Mutations in a minibinder against Lysobacter heme oxygenase

The binder, a miniprotein of 84 residues, covers a surface of Lysobacter heme oxygenase formed by several helices, a short strand and neighbouring loops. All structures and binding effects described here are computed predictions, not experimental findings.

Target sequence: MRRLAVFSPFAGPSLDTLHQQLRSATAAQHRDLDAMLADSLDDRRGYLRYLLGMLSLVELLAPPPAAVDARSAWTEWFDPQRRALLHQDLRELGLLPLAYRPAALPASCWMGANYVLEGSALGARVLLRAAERLRLRDPRVPLAFLRHHARPGDRWPRFLDELQTLDGDLRDDAARGARHAFALVADALIEKESA

Starting binder: MESEDLKKIKKALKKVKKTNKDAKIKVNPLNLDKDSKLMPKVYRIPIKIKGSDEEKIKIANEIIEKIVASGASENKFIQFIIGE

Predicted structure:
């Protein structure tokens, strides 16, 4: 009678959060990007490639989806200062960015791509220290974007709470958006002609 | 092997370069094509244009207008990085 152990193949194992699902879906890209970044900030050219990758991601996310209105949490996550400060830093490097984007992303893809942007803020303090060290050798290295991006705060846990409100049907689209965002940044780091 | 959209983009660049010779436009676009109906293909185009910032923006917008008119802009994210 004590062998009434309940075997349920469905008990608990499919309760992964969307955060856990996105983290798993992008883990290899995240490790590859971290390895590239460890080498990229050794000189101004690598730092420029980082800024261009982040600019591509920020421009992809602007404007946010049309479903974002005054009562939508999506307006909280759209931060126009990131784009403005990237433009400022690039202009200090003698470069003028101009982008054409055909349409806003579908909301679920947008949330997945923004997961990458907001998550990258966690590592931005380390990158800021590396960029500050580079600036000691090259005073022309601009820091306005990275100082803003590395600011402490509660954006990440609050964004993760909002991310959990996405319907399960949209989770594959969110994973697609996140993988695309990582690829955008990584591609800029390996491009020889982008600087 | 070069896509049809990329050929149209290059043709737009050549036309604007020809009509703006004083700007001494130099471009060598590199392409990373990533197909997705939900995510646009991305073209980062480093380009050198001589002139004021206003003239640089005008010329880059002229290129974009020709790309749009050609139909090659569908599902594309195009990012000029303009230097001199």
């Amino acid at each position: 009678m004590r062998r009434l152990a309940v075997f349920s193949p469905f008990a608990g194992p499919s309760l992964d959060t969307l955060h856990q699902q996105l983290r798993s879906a992008t883990a290899a890209q995240h490790r590859d990007l971290d390895a590239m970044l460890a080498d990229s900030l050794d000189d101004r050219r690598g730092y420029l490639r980082y800024l261009l990758g982040m600019l591509s991601l920020v421009e992809l996310l602007a404007p946010p989806p049309a479903a974002v209105d005054a009562r939508s949490a999506w307006t909280e996550w759209f931060d126009p200062q990131r784009r403005a400060l990237l433009h400022q830093d690039l202009r200090e490097l003698g470069l003028l960015p101009l982008a054409y984007r055909p349409a806003a992303l579908p909301a679920s893809c947008w949330m997945g791509a923004n997961y990458v942007l907001e998550g990258s803020a966690l590592g931005a303090r380390v990158l800021l220290r590396a960029a500050e060290r580079l600036r000691l050798r090259d005073p022309r290295v601009p820091l306005a974007f990275l100082r803003h991006h590395a600011r402490p705060g509660d954006r990440w846990p609050r964004f993760l709470d909002e991310l959990q409100t996405l319907d399960g049907d949209l989770r594959d689209d969110a994973a697609r958006g996140a993988r695309h965002a990582f690829a955008l940044v990584a591609d800029a780091l390996i491009e020889k002609e982008s600087a | 092997m070069e896509s049809e959209d990329l050929k149209k983009i290059k043709k737009a660049l050549k036309k604007v370069k020809k009509t703006n010779k004083d700007a001494k436009i130099k471009v060598n676009p590199l392409n990373l094509d990533k197909d997705s109906k939900l995510m646009p293909k991305v073209y980062r185009i480093p380009i050198k244009i001589k002139g004021s910032d206003e003239e640089k923006i005008k010329i880059a917008n002229e290129i974009i207008e020709k790309i749009v008119a050609s139909g090659a802009s569908e599902n594309k994210f195009i990012q000029f990085i303009i230097g001199e």

In the starting model, the binder's second strand pairs with the target's strand through backbone hydrogen bonds from Ile78, Phe80 and Ile82 to target Tyr100, Leu98 and Leu96, respectively. The binder's second helix lies over the same stretch, while a loop carrying Leu38, Met39 and Pro40 reaches the target around Leu105, Cys109 and His180. Each round mutates the template, meaning the best design so far, and is compared with it.

In round 1, the L30K+N75M variant may well bind far less tightly than the template, according to the prediction. Both binder positions lie in loops, with Leu30 grazing target Glu193 and Asn75 grazing target Pro102. The variant cannot be placed reliably on the target, so its contacts offer no explanation, and the template is unchanged.

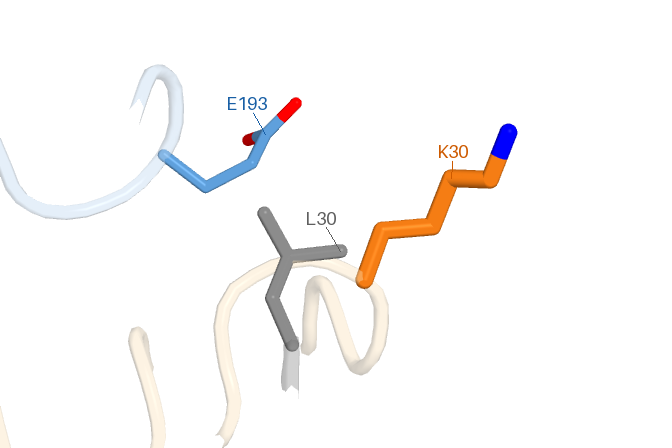
L30K near target Glu193, with the variant laid onto the earlier pose, the old side chain in gray, the new in orange and the target's residues in blue. In every panel, a dashed line is a polar contact in that particular model; the text counts only contacts that most of the models share.

In round 2, the affinity of L30K+F77I is estimated to be lower than the template's. On the binder's second strand, Phe77 lies against target Ser56, Glu59, Leu60 and Arg101, whereas isoleucine retains only Leu60. Lys30 finds no lasting partner. The smaller side chain at 77 probably covers this site less well, although the mutations are not separated. Neither is kept.

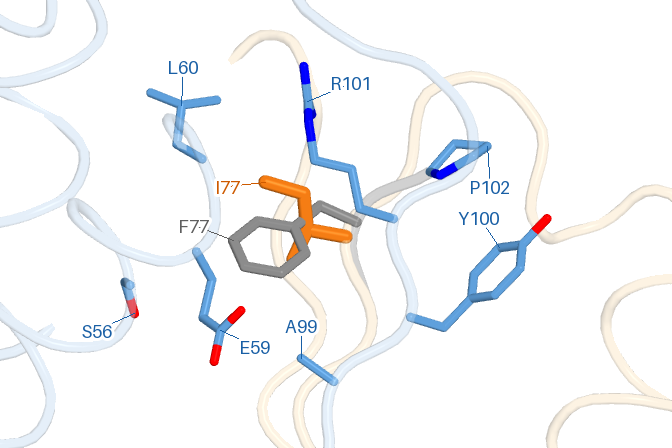
F77I among target Ser56, Glu59, Leu60 and Ala99 to Pro102.

In round 3, predicted binding with L38V stays about level. Leu38, in the binder's loop, touches target Cys109 and Arg176, and the shorter valine reaches only Cys109. The Arg176 contact from this position seems dispensable, and the template stands.

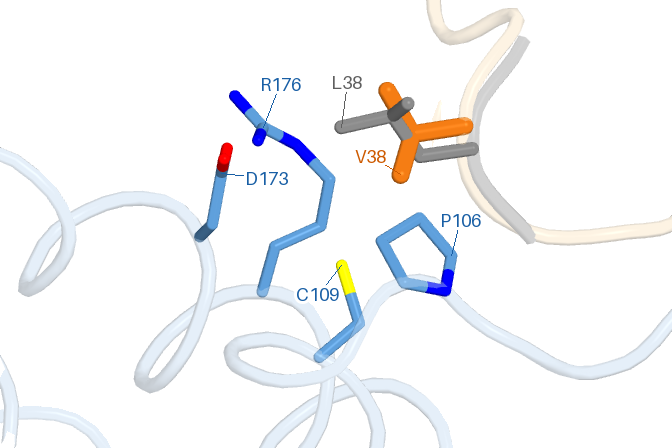
L38V with target Pro106, Cys109, Asp173 and Arg176.

In round 4, L32A appears to have little effect on computed binding. Neither leucine nor alanine at this loop position holds a persistent contact with the target, which fits the outcome. The mutation is not carried forward.

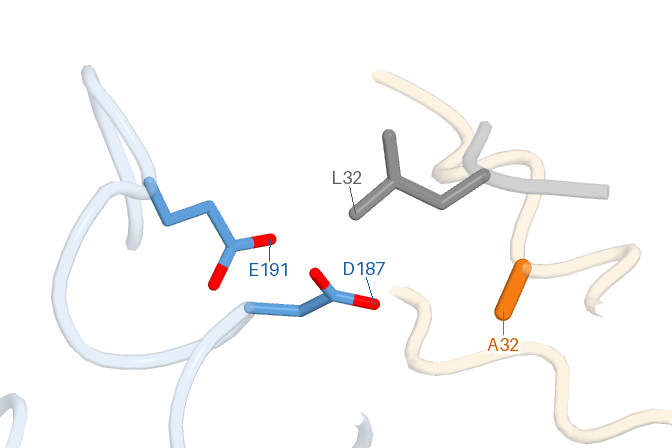
L32A near target Asp187 and Glu191.

In round 5, the model suggests that P40M+D53K binds far less tightly than the template. Binder Pro40 rests on target Leu60, while methionine only brushes Pro102, Ala103, Leu105 and His180. On the binder's second helix, Lys53 keeps the contact with target Leu96 but loses the salt bridge that Asp53 makes to Arg91. Either the charge reversal or the loss of proline's rigidity could be responsible, and both mutations are discarded.

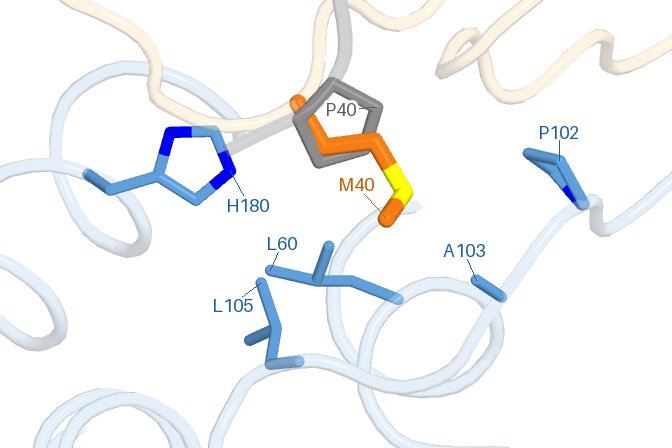
P40M with target Leu60, Pro102, Ala103, Leu105 and His180.

In round 6, the affinity of G83K is estimated to be higher than the template's. Gly83, at the end of the binder's second strand, hardly reaches target Gly94 and Leu95. Lysine settles against Leu95, plausibly using the nonpolar stem of its side chain to cover the leucine. Elsewhere, binder Leu38 gains target Asp173 and Ile57 gains Leu98, while Gln79 loses Leu55. This variant becomes the template.

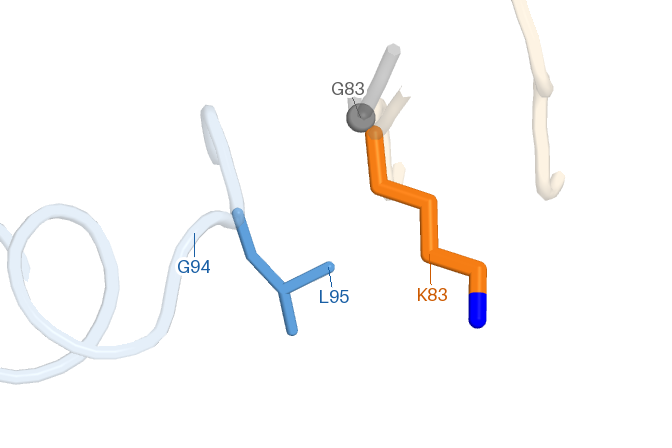
G83K beside target Gly94 and Leu95.

In round 7, predicted binding with I78Q drops sharply. Binder Ile78 both hydrogen-bonds through its backbone to target Tyr100 and lies against that residue. Glutamine only skims Leu98 and Tyr100, the pose shifts, and binder Asp53 and Lys56 leave Leu96. A flexible polar side chain probably supports the strand pairing less well than a nonpolar, beta-branched one. Ile78 stays.

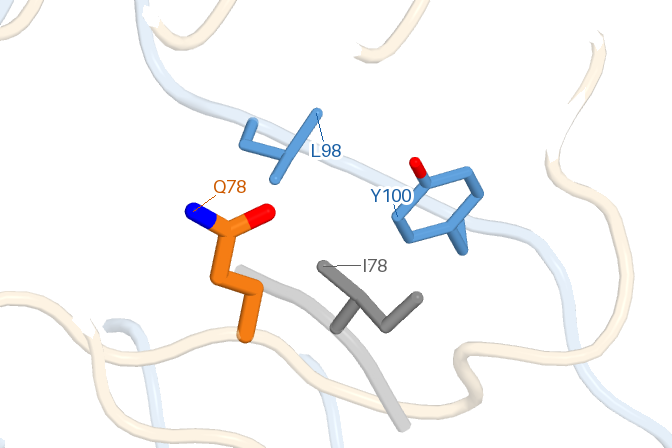
I78Q with target Leu98 and Tyr100.

In round 8, K26R+L30K appears to impair modelled binding severely. In the current template, binder loop residue Lys26 forms a salt bridge with target Glu193, and Leu30 sits against Leu184 and Asp187. Arg26 has no stable contact, and Lys30 moves over to Glu193. Every variant with Lys30 has fared worse, which hints that a nonpolar residue suits this position, but L30K is never tested alone. The pair is dropped.

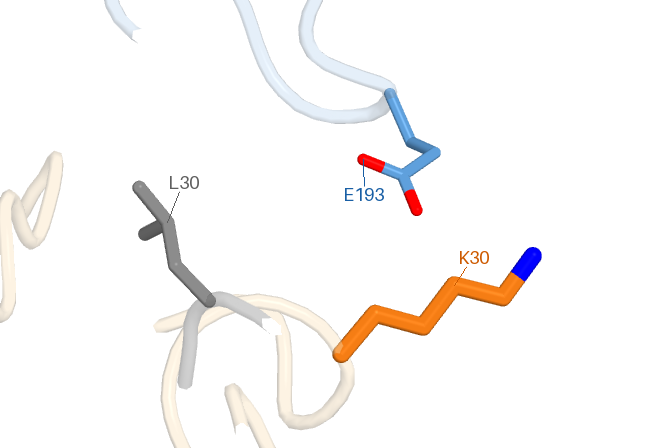
L30K near target Glu193, with the old binder laid onto the new pose.

In round 9, P40E+F80I is expected to bind much less tightly than the template. Binder Pro40 nestles among target Leu60, Pro102 and Leu105, whereas Glu40 leaves them and makes a backbone hydrogen bond to Asp187 in a shifted pose. Ile80 preserves the strand's hydrogen bonding to target Leu98 but loses the phenylalanine's side-chain contact. A charge is probably a poor match for the nonpolar site at 40, though either mutation may contribute. Neither is retained.

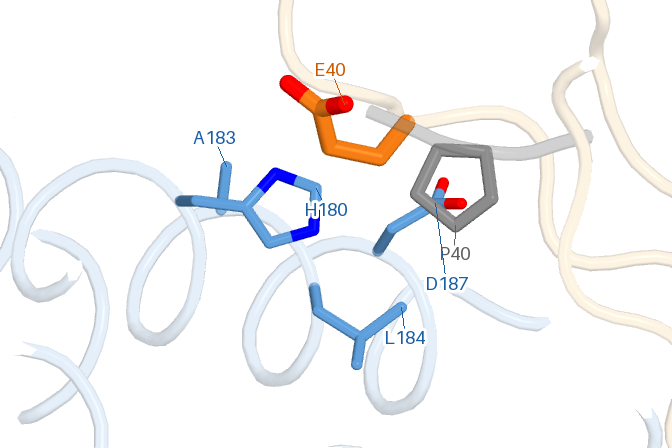
P40E with target His180, Ala183, Leu184 and Asp187, the old binder laid onto the new pose.

In round 10, the affinity of L32D+R44V is estimated to be close to the template's. Arg44, on the binder's first strand, hydrogen-bonds to target Ser56 and the Leu184 backbone, forms a salt bridge with Asp187 and touches Ala188. Valine merely grazes Ser56, and Asp32 gives up the contacts that Leu32 now has with target His180 and Ala183. New contacts, including binder Pro29 with His180, may compensate, or the arginine's polar bonds may barely repay the cost of shedding water. The template is unchanged.

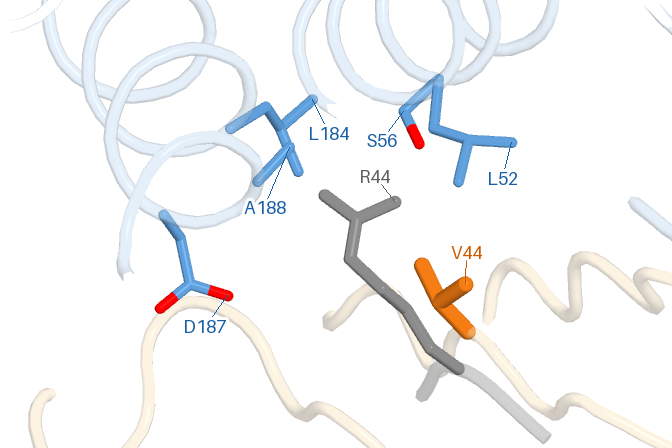
R44V with target Leu52, Ser56, Leu184, Asp187 and Ala188.

In round 11, predicted binding with I78F drops. Phenylalanine keeps both the backbone bond and the side-chain contact with target Tyr100, so the local contacts do not explain the decline. Farther away, binder Leu30 and Leu32 lose contacts with the target helix bearing Ala183 and Leu184, suggesting that the larger ring alters how the binder sits. Ile78 again stays.

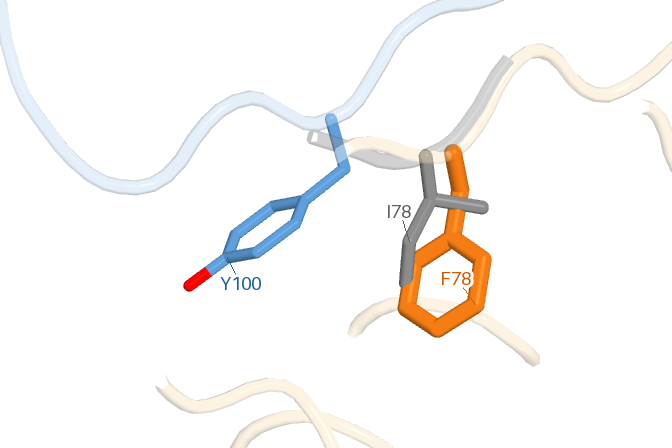
I78F against target Tyr100.

In round 12, S36P appears to weaken computed binding greatly. In the binder's loop, Ser36 touches and hydrogen-bonds to target Arg176, while proline makes no sustained contact. Proline lacks both the hydroxyl and the backbone NH and restricts the chain, so it may disturb the loop's shape as well as the bond. It is not adopted.

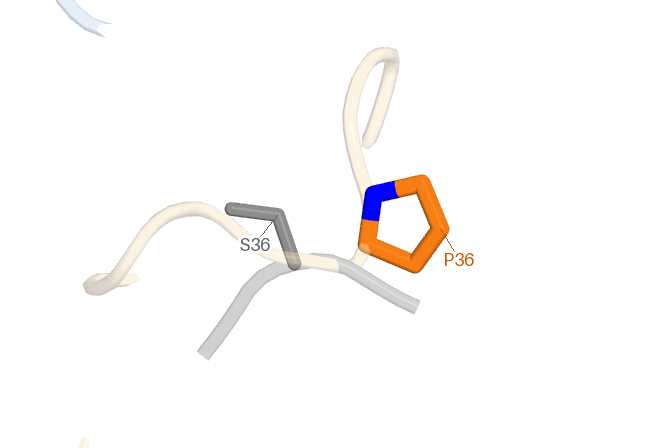
S36P with the old binder laid onto the new pose and no target residue near enough to be drawn.

In round 13, the F77Y variant is predicted to bind far less tightly than the template. Tyrosine keeps the contacts with target Glu59, Leu60, Arg101 and Pro102 and loses only Ser56, a small change for so large an effect. The site may be closely fitted to phenylalanine, with little room and no partner for an added hydroxyl. Phe77 stays.

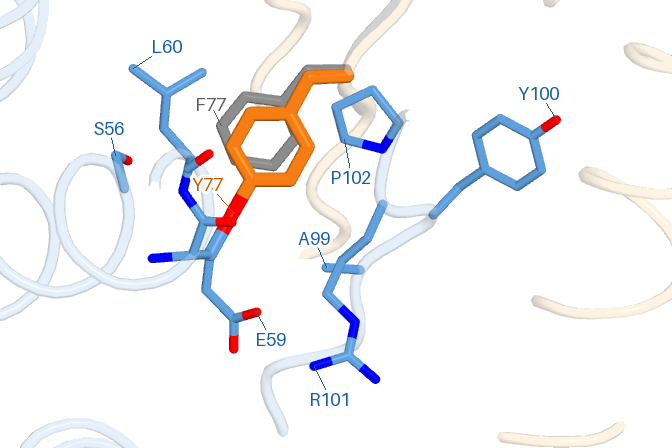
F77Y among target Ser56, Glu59, Leu60 and Ala99 to Pro102.

In round 14, the estimated affinity of K76D+I78V is similar to the template's. Both second-strand residues lose their close side-chain contact with target Tyr100, but Val78 preserves the backbone hydrogen bond. Set beside the glutamine and phenylalanine results, this suggests that a compact, beta-branched residue at 78 matters more than contact with the ring. The template stands.

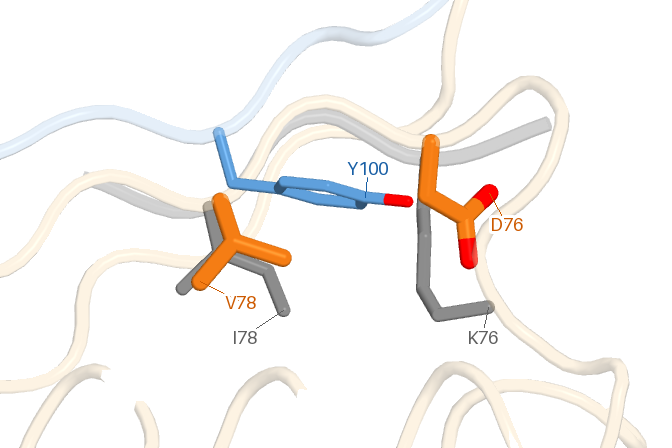
I78V and K76D beside target Tyr100.

In round 15, modelled binding with M39S+F77M falls steeply. Binder Met39 spans target Leu105, Cys109, Arg176, Gly177 and His180, all of which the small, polar serine abandons for a glancing contact with Asp187. Met77 keeps Glu59 and Arg101 but loses Ser56, Leu60 and Pro102. Both sites are less well filled, so the loss cannot be assigned to either mutation, and neither is kept.

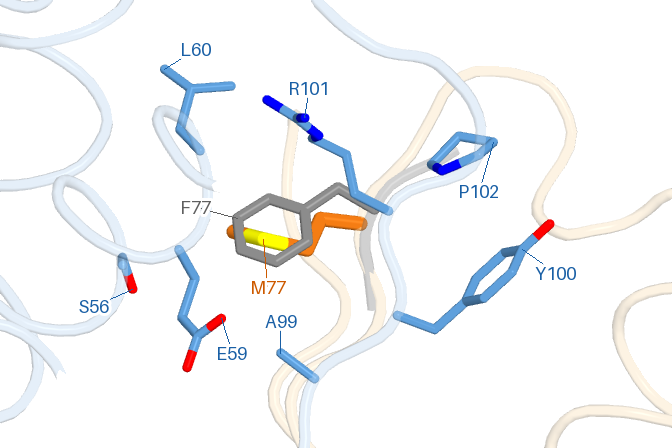
F77M among target Ser56, Glu59, Leu60 and Ala99 to Pro102.

In round 16, N28F+Q79I appears to improve predicted binding. In a binder loop, Asn28 has no regular partner, whereas Phe28 lies against target Lys192. On the second strand, Ile79 replaces glutamine's hydrogen bond to target Ser56 with a nonpolar contact to the same residue, and nearby Ile81 gains target Pro97. The ring may cover the lysine's stem and isoleucine may steady the strand, but their contributions are not separated. This variant becomes the template.

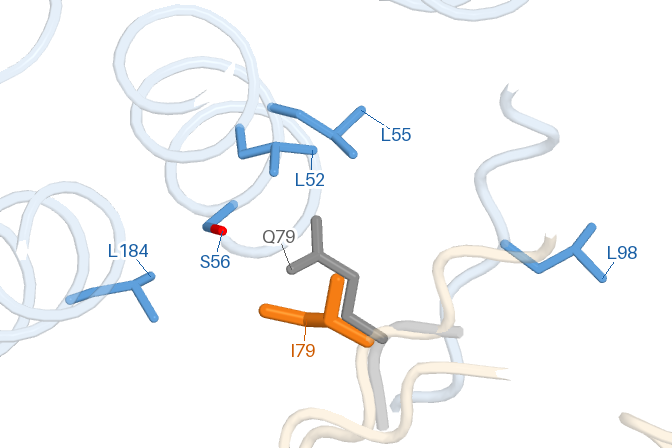
Q79I with target Leu52, Leu55, Ser56, Leu98 and Leu184.

The best design overall is N28F+Q79I+G83K. It is predicted to bind far better than the starting binder, and its interface is modelled with confidence.

Final binder: MESEDLKKIKKALKKVKKTNKDAKIKVFPLNLDKDSKLMPKVYRIPIKIKGSDEEKIKIANEIIEKIVASGASENKFIIFIIKE

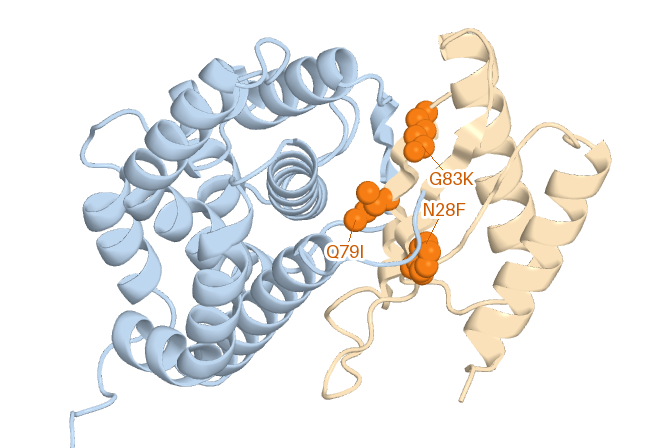
The whole final complex, with the target in pale blue, the binder in pale orange and the side chains that differ from the start as orange spheres.

The predictions favor a binder whose strand pairs with target Leu96, Leu98 and Tyr100 through positions 82, 80 and 78. Along that strand they favor phenylalanine at 77, against target Glu59, Leu60 and Arg101, a compact beta-branched residue at 78, and lysine at 83 to cover target Leu95. Isoleucine at 79 and phenylalanine at 28 are favored as a pair. In the loop, they favor serine at 36 beside target Arg176.

Evidence from paired mutations is less certain, but supports keeping binder Leu30, Met39, Pro40 and Phe80 for their nonpolar contacts and Asp53 opposite target Arg91. Positions 32, 38, 44 and 76 tolerate the replacements tried. The changes to avoid most clearly are tyrosine at 77, glutamine or phenylalanine at 78, and proline at 36.